The target was holo-[acyl-carrier-protein] synthase from a Clostridiales bacterium.

Target sequence: MLVGIDVLDVVRMEKFVQNEHFLEKYFTPYEIEYVSKTYRQTLSLAGIYAAKEAFLKALGIGIGGGINLNEIEVNHETNGKPYLQVVSGKAQIMLKSMNVLDIQISISHSDEMATAICILETSNNQKDDKNK

Starting minibinder sequence: MSKLTKENIAKLKEEFGDRMEALSEEQQEEAAEAFQKALEETGDENKAYVEAFMTIFDNLYMR

Here is the predicted structure of the unmutated complex.
Amino acid sequence: MLVGIDVLDVVRMEKFVQNEHFLEKYFTPYEIEYVSKTYRQTLSLAGIYAAKEAFLKALGIGIGGGINLNEIEVNHETNGKPYLQVVSGKAQIMLKSMNVLDIQISISHSDEMATAICILETSNNQKDDKNK
Amino acid sequence: MSKLTKENIAKLKEEFGDRMEALSEEQQEEAAEAFQKALEETGDENKAYVEAFMTIFDNLYMR
Repeated sequence: MLVGIDVLDVVRMEKFVQNEHFLEKYFTPYEIEYVSKTYRQTLSLAGIYAAKEAFLKALGIGIGGGINLNEIEVNHETNGKPYLQVVSGKAQIMLKSMNVLDIQISISHSDEMATAICILETSNNQKDDKNK
Repeated sequence: MSKLTKENIAKLKEEFGDRMEALSEEQQEEAAEAFQKALEETGDENKAYVEAFMTIFDNLYMR
């Protein structure tokens, strides 16, 4: 089991939420459209960004990891529950190499802060290798 | 390194903290240059901070 957490100041996101270059670089068209329909766009964007950062931290990605945030998409179930999907091959390759079976996220907000946790469920490498 | 570049590095360290501190000196200079270029092109300090952040992020996670 791998875990990442991120907390960020919502006010600092205000200069980013209006910047099309930033949004198009780090977010999918789905996420941009989702945020555009929310009442508190900066808060919504902060939550999505925090979830993506938490995911990278759970993978243990530091300097030179080679993954762009737009390879990752935060979607929402019909009940509003967020979930994270990997939409490109670089992040998919990393998940496979680490034997990640499942990705779980949770996003929470206060008036001033967005926080997210990401949990990666992994298999027992020795047990799985023997079965293959 | 120019005096202006050193001043911009200090600004970016204040704004972005640990993310900026984690960069090498060369990467910090790259972010400061992105800040200055955007500031000169737009006259908008917020846009300059955003461009610098994207440079910082790229060096932390994409390179």

All structures and binding effects described here were computed, and would need experiments to confirm them.

Given M54P+F57H+L60R, the binder was predicted to bind the target worse than the starting design, which remained the current lead. In the binder's fourth helix, M54 had rested against target H21, F22, K25 and Y26, F57 against Y26 and L69, and L60 against I63. The variant could not be placed reliably on the target. Proline may have distorted the helix, and the other swaps put polar groups at largely nonpolar contacts.

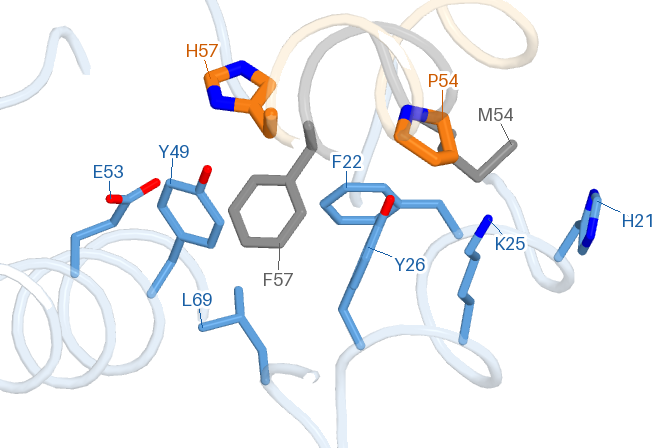
M54P and F57H are overlaid on the earlier pose near target F22, Y26 and L69, with old side chains gray, new ones orange and target residues blue. In every panel, a dashed line is a polar contact in that particular model; some don't hold up in repeat predictions, and the text doesn't count them.

Against the target, the N46M+V50K+F53M variant was predicted to perform worse than the current lead. Binder N46 had touched target K15, while binder V50 and F53 shared an aromatic patch formed by target F16 and F22. No dependable binding mode emerged. A lysine on that patch, close to the like charge of target K15, was a plausible liability, although its effect was not isolated.

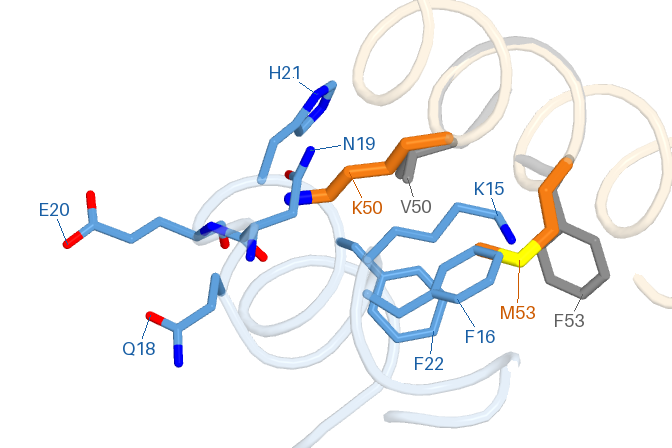
V50K and F53M are overlaid on the earlier pose beside target K15, F16, N19 and F22.

Of the current lead and the E14D+F57I variant, the better predicted binder was the variant, which became the new lead. Binder D14 grazed target R12, where E14 had made no lasting contact. Binder I57 stayed against target Y26 but gave up L69, and binder L60 lost its backbone hydrogen bond to target I63. The smaller hydrophobic side chain may have fitted more easily, but the contacts did not explain the gain.

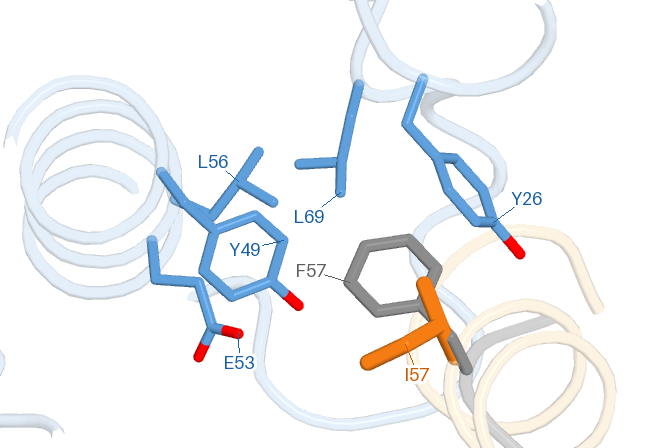
F57I is shown with target Y26, Y49 and L69.

The computed binding call for K3E+Y49F was a loss relative to the current lead. Binder K3 had no stable partner on the target, whereas binder Y49 had lain against target K15. Phenylalanine retained the ring and removed the hydroxyl, yet the variant's placement was uncertain. Either that hydroxyl or the charge reversal at binder position 3 could have mattered.

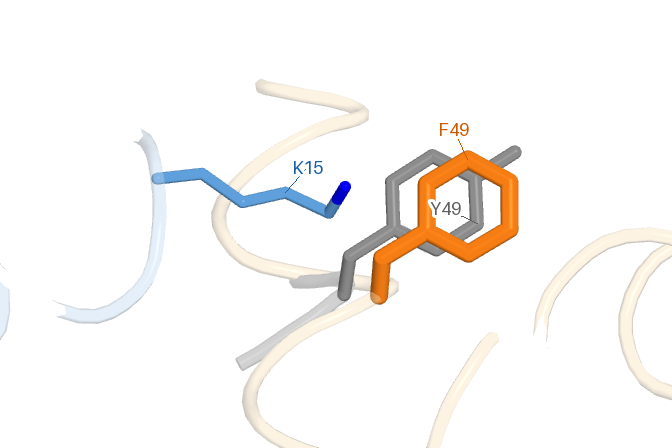
The binder's Y49F swap is shown beside target K15.

The N46D+I57H form was expected to perform worse against the target than the current lead. Binder D46 preserved the contact with target K15, and H57 reached target L69 as well as Y26. Binder F53 and L60 also gained contacts with target Y26 and I63, respectively. The added packing did not account for the loss, which might have reflected the cost of partly burying a polar histidine.

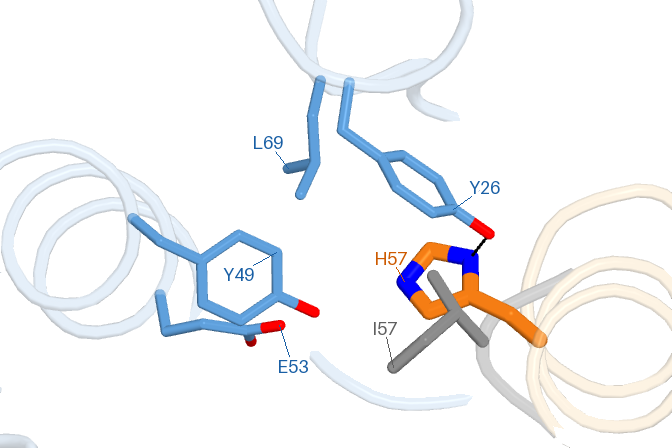
I57H is shown among target Y26, Y49, E53 and L69.

With Y49N+Y61I, the binder was predicted to bind much less readily than the current lead. Binder Y49 had contacted target K15. Binder Y61 had hydrogen-bonded to target E53 and leaned on E53 and L56, while its backbone paired with target G66 and I67. The variant had no convincing bound arrangement, perhaps because the shorter side chains could not replace the two aromatic rings.

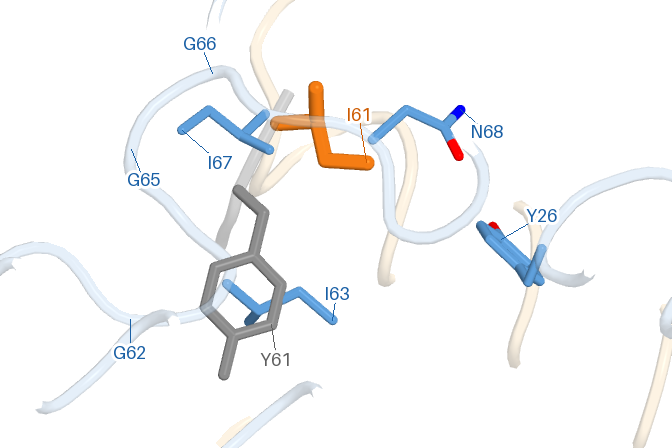
Y61I is shown with target Y26 and the loop around G65, G66 and I67.

Given N46D+M62L, the binder was predicted to bind the target far better than the current lead, and both swaps were carried forward. The partners stayed the same: binder residue 46 met target K15, and residue 62 met target N68. Aspartate could have complemented the lysine's charge, and leucine could have settled more firmly at the end of the fourth helix. The contacts alone explained neither the size of the gain nor which swap supplied it.

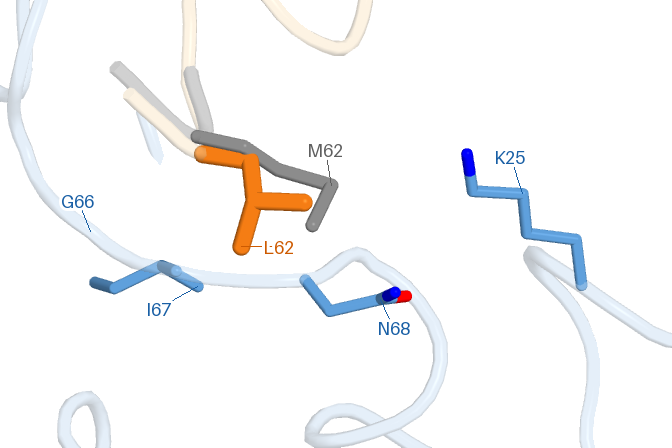
M62L is shown near target G66, I67 and N68.

Against the target, the Q27H+L62G variant was modelled as performing worse than the current lead. Binder H27 lost the faint contact that glutamine had made with target I63. Binder G62 only brushed target G66, I67 and N68, and binder R63 lost a backbone hydrogen bond to target G64. Although binder E15 gained packing against target R12, the flexible glycine may have loosened the binder's C-terminus in this setting.

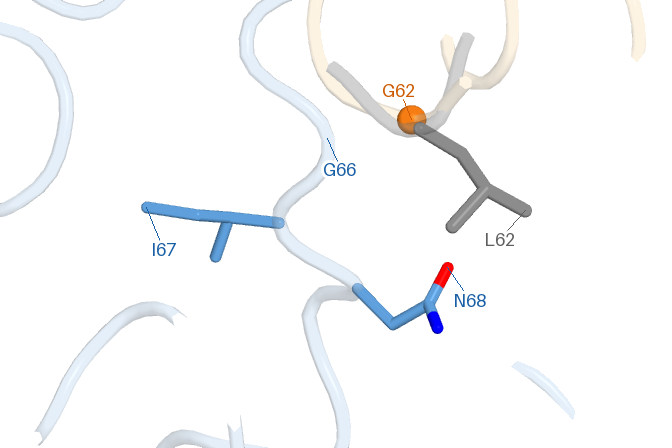
L62G is shown beside target G66, I67 and N68.

Between the current lead and the I56R+L60M variant, the lead was by far the better predicted binder. Binder I56 had made no persistent target contact, but L60 had rested on target I63 and formed backbone hydrogen bonds with I63 and G64. The variant yielded no trustworthy complex. Disturbance of that loop contact, or of the binder's own packing around position 56, was a possible cause.

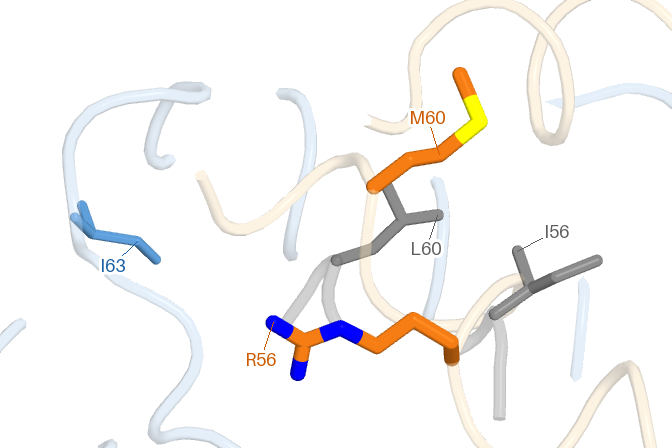
L60M and I56R are shown with target I63.

The predicted binding call for Y49F+I56R was a large loss against the current lead. The swaps removed the hydroxyl from the binder ring next to target K15 and introduced a charge at a position with no regular target partner. The bound orientation was unresolved. Each swap had already appeared in a losing variant, but neither had been tested alone.

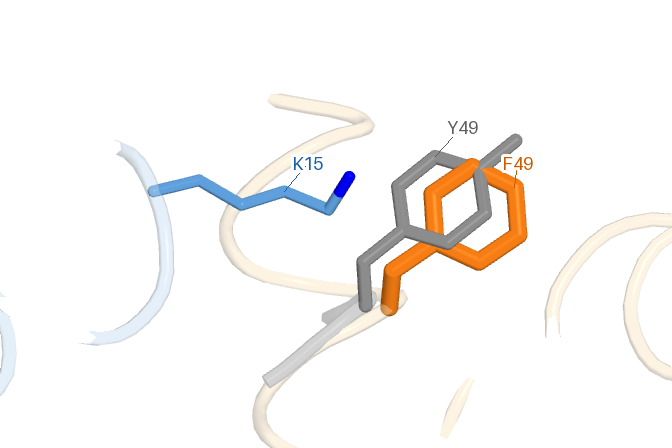
Binder Y49F is shown next to target K15.

Against the target, the N59I+L60M form was computed to perform worse than the current lead. Binder N59 had lightly touched target I63 and G64, the same residues whose backbone L60 engaged. Neither replacement maintained a target contact, so a looser hold on this stretch was a reasonable explanation.

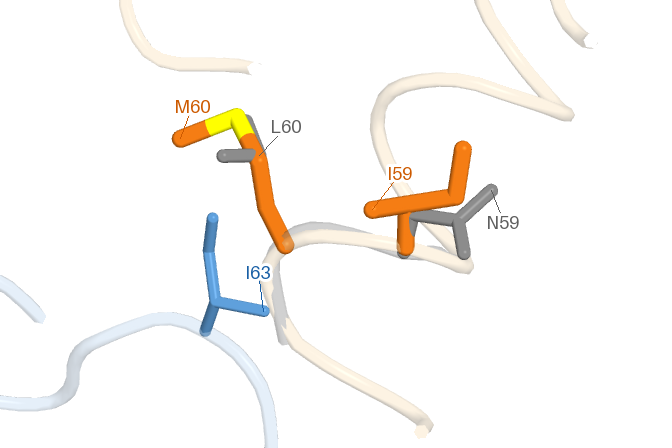
L60M and N59I are shown near target I63.

Carrying K3E+L62G, the binder was expected to bind far less readily than the current lead. Binder position 3 still had no stable target contact. Glycine again exchanged leucine's packing against target N68 for glancing contacts, here with G66 and I67, and the backbone bond between binder R63 and target G64 again disappeared. These similar changes left unexplained why the loss was larger than with Q27H+L62G.

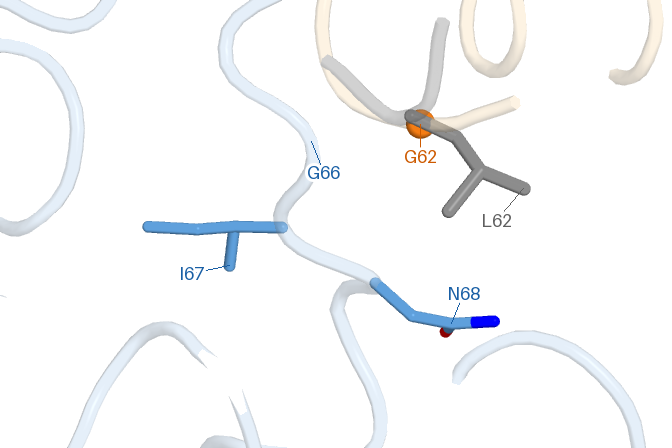
L62G is shown with target residues G66, I67 and N68.

Given I56R+N59I+L62G, the binder was predicted to bind better than the current lead, which it replaced. Binder R56 formed a salt bridge with target E53, while I59 had no sustained contact and G62 only skimmed target G66 and I67. Elsewhere, binder R19 gained a hydrogen bond to the backbone of target V7, binder I57 reached target Y49, and binder F53 left target F22. The new polar interactions may have outweighed the lost packing. All three swaps had previously appeared in losing variants, which suggested that their effects depended on the accompanying changes.

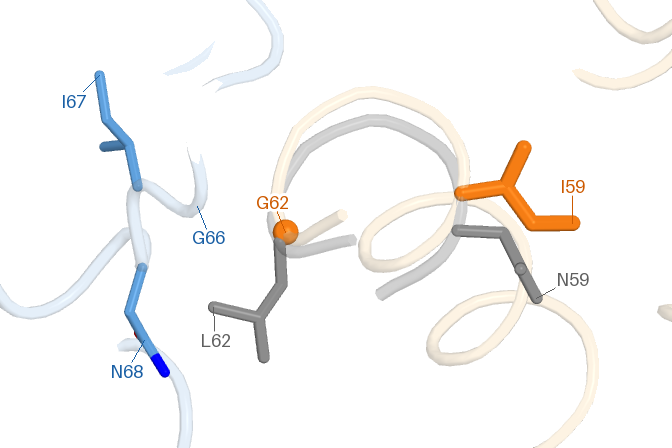
L62G and N59I are shown alongside target G66, I67 and N68.

Against the target, the E15Y+Y61F variant was predicted to perform worse than the current lead. Binder Y15 still touched target R12 and K15 but could not retain glutamate's salt bridges to them. Binder F61 kept its packing and added target L69, yet lost the hydrogen bond to target E53 and the backbone bond to G66. A new salt bridge between binder D46 and target K15 apparently did not make up for these polar losses.

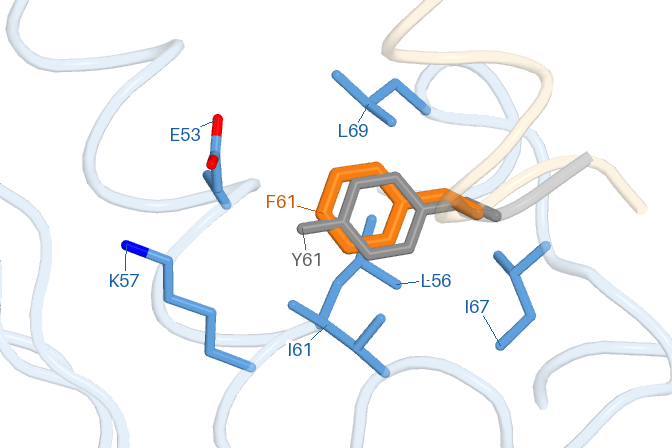
Y61F is shown among target E53, L56, I67 and L69.

Of the current lead and the F53W+I57M+R63E variant, the lead was much the stronger in predicted binding. Binder W53 hydrogen-bonded to target Y49 instead of packing against it, M57 kept only target Y26, and E63 lost arginine's light contact with target G64 to G66. Binder R19 and R56 both lost their salt bridges to target E53, and binder M54 lost its backbone hydrogen bond to target Y26. The bulkier tryptophan may have shifted the helix, though the other swaps could also have contributed.

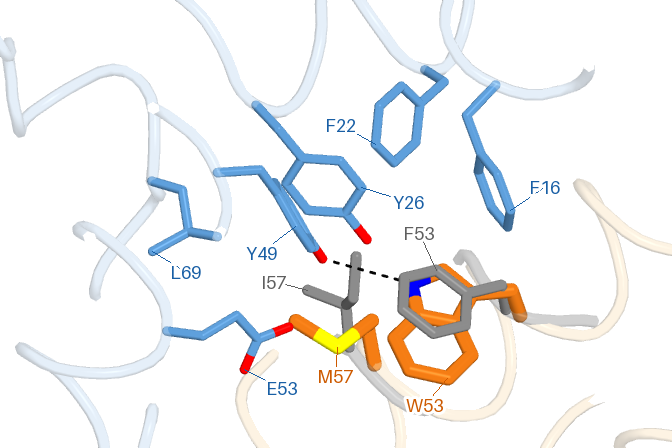
I57M and F53W are shown with target F16, Y26, Y49 and E53.

The computed binding call for F16D+F53Q was a large loss relative to the current lead. Both binder phenylalanines had pressed against target F16, and F53 also met target Y49. No reliable complex was obtained. Charged and polar replacements were probably poor partners for this aromatic surface, where they would have had to shed water.

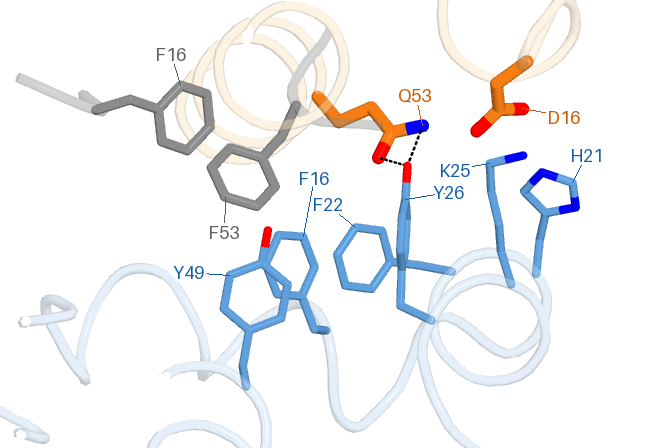
Binder F53Q and F16D are shown near target F16, F22 and Y49.

The F53K+R56A form was expected to perform far worse against the target than the current lead. Lysine replaced the binder ring that had covered target F16 and Y49, and alanine removed the charge that had paired with target E53. The variant's position on the target was undetermined, consistent with losing a hydrophobic contact and a salt bridge together.

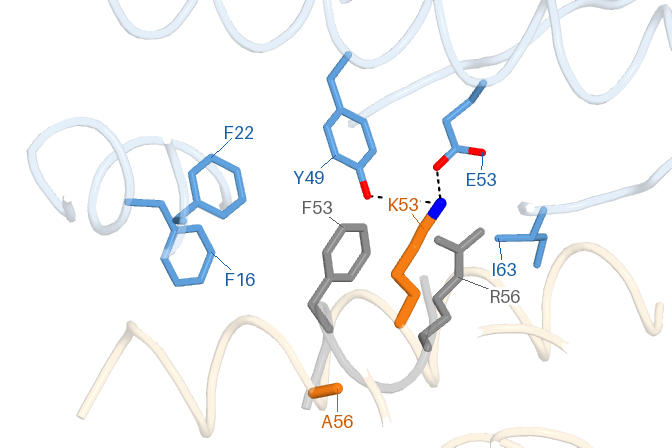
F53K and R56A are shown with target F16, Y49 and E53.

With M54L+G62H, the binder was predicted to bind much less readily than the current lead. Binder M54 had nestled among target H21, F22, K25 and Y26, whereas G62 had only grazed target G66 and I67. The variant found no well-defined placement. Branched leucine may have fitted less well than flexible methionine, or histidine may have crowded the target loop.

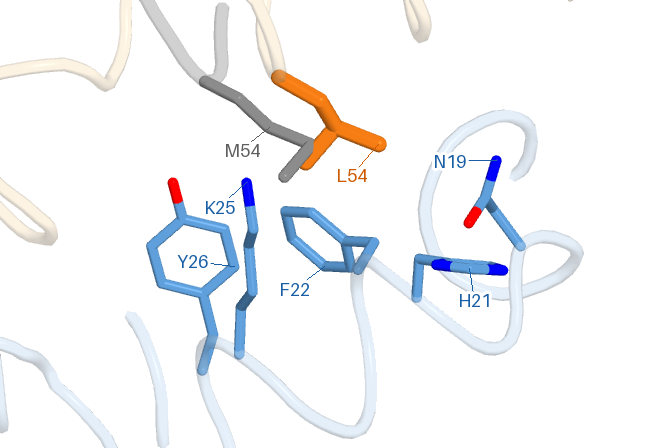
M54L is shown among target H21, F22, K25 and Y26.

Given R19V+L60S+R63Q, the binder was expected to bind the target far worse than the current lead. Binder R19, in the second helix, had formed salt bridges with target D6 and E53 and a hydrogen bond to the V7 backbone. Binder L60 and R63 had made only marginal contacts around target G64. The variant could not be positioned with confidence. Loss of the R19 network was a plausible cause, but it was not separated from the other swaps.

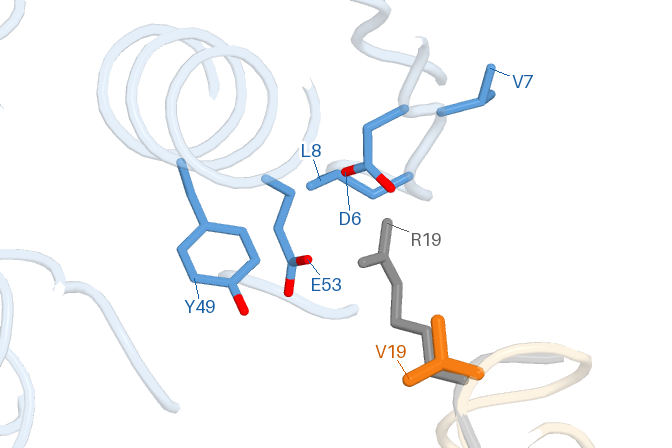
R19V is overlaid on the earlier pose beside target D6, V7 and E53.

The best design overall was the lead established by I56R+N59I+L62G. It differed from the starting design by E14D+N46D+I56R+F57I+N59I+M62G and was predicted to bind far better, with a confidently modelled interface.

Final sequence: MSKLTKENIAKLKDEFGDRMEALSEEQQEEAAEAFQKALEETGDEDKAYVEAFMTRIDILYGR

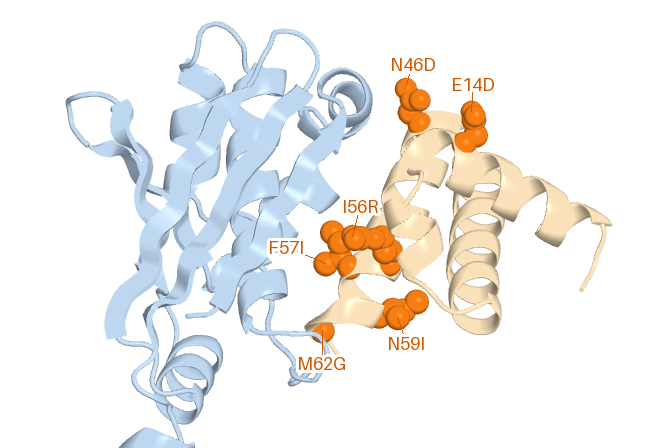
The final complex is shown with the target pale blue, the binder pale orange and the side chains that differ from the start as orange spheres.

Overall, the predictions favored a hydrophobic face on the binder's fourth helix. V50, F53, M54 and I57, supported by binder F16, covered target F16, F22, Y26, Y49 and L69. The preferred combination had a small nonpolar residue at 50, phenylalanine at 53, flexible methionine at 54 and a compact aliphatic side chain at 57. Complementary charges surrounded this face: binder E15 paired with target R12 and K15, binder D46 lay against K15, and binder D58 paired with target K25. Binder R19 and R56 both engaged target E53, with R19 also reaching target D6. At binder position 61, tyrosine offered a ring for target L56 and a hydroxyl for E53, while its backbone paired with target G66 and I67.

The predictions disfavored variants that put polar residues or proline on the hydrophobic face, removed the charges at binder 15, 19 or 56, or replaced binder Y49, L60 or Y61. The preferences at binder 56, 59 and 62 appeared to depend on context, and because every variant combined swaps, the choice at any single position remained an inference.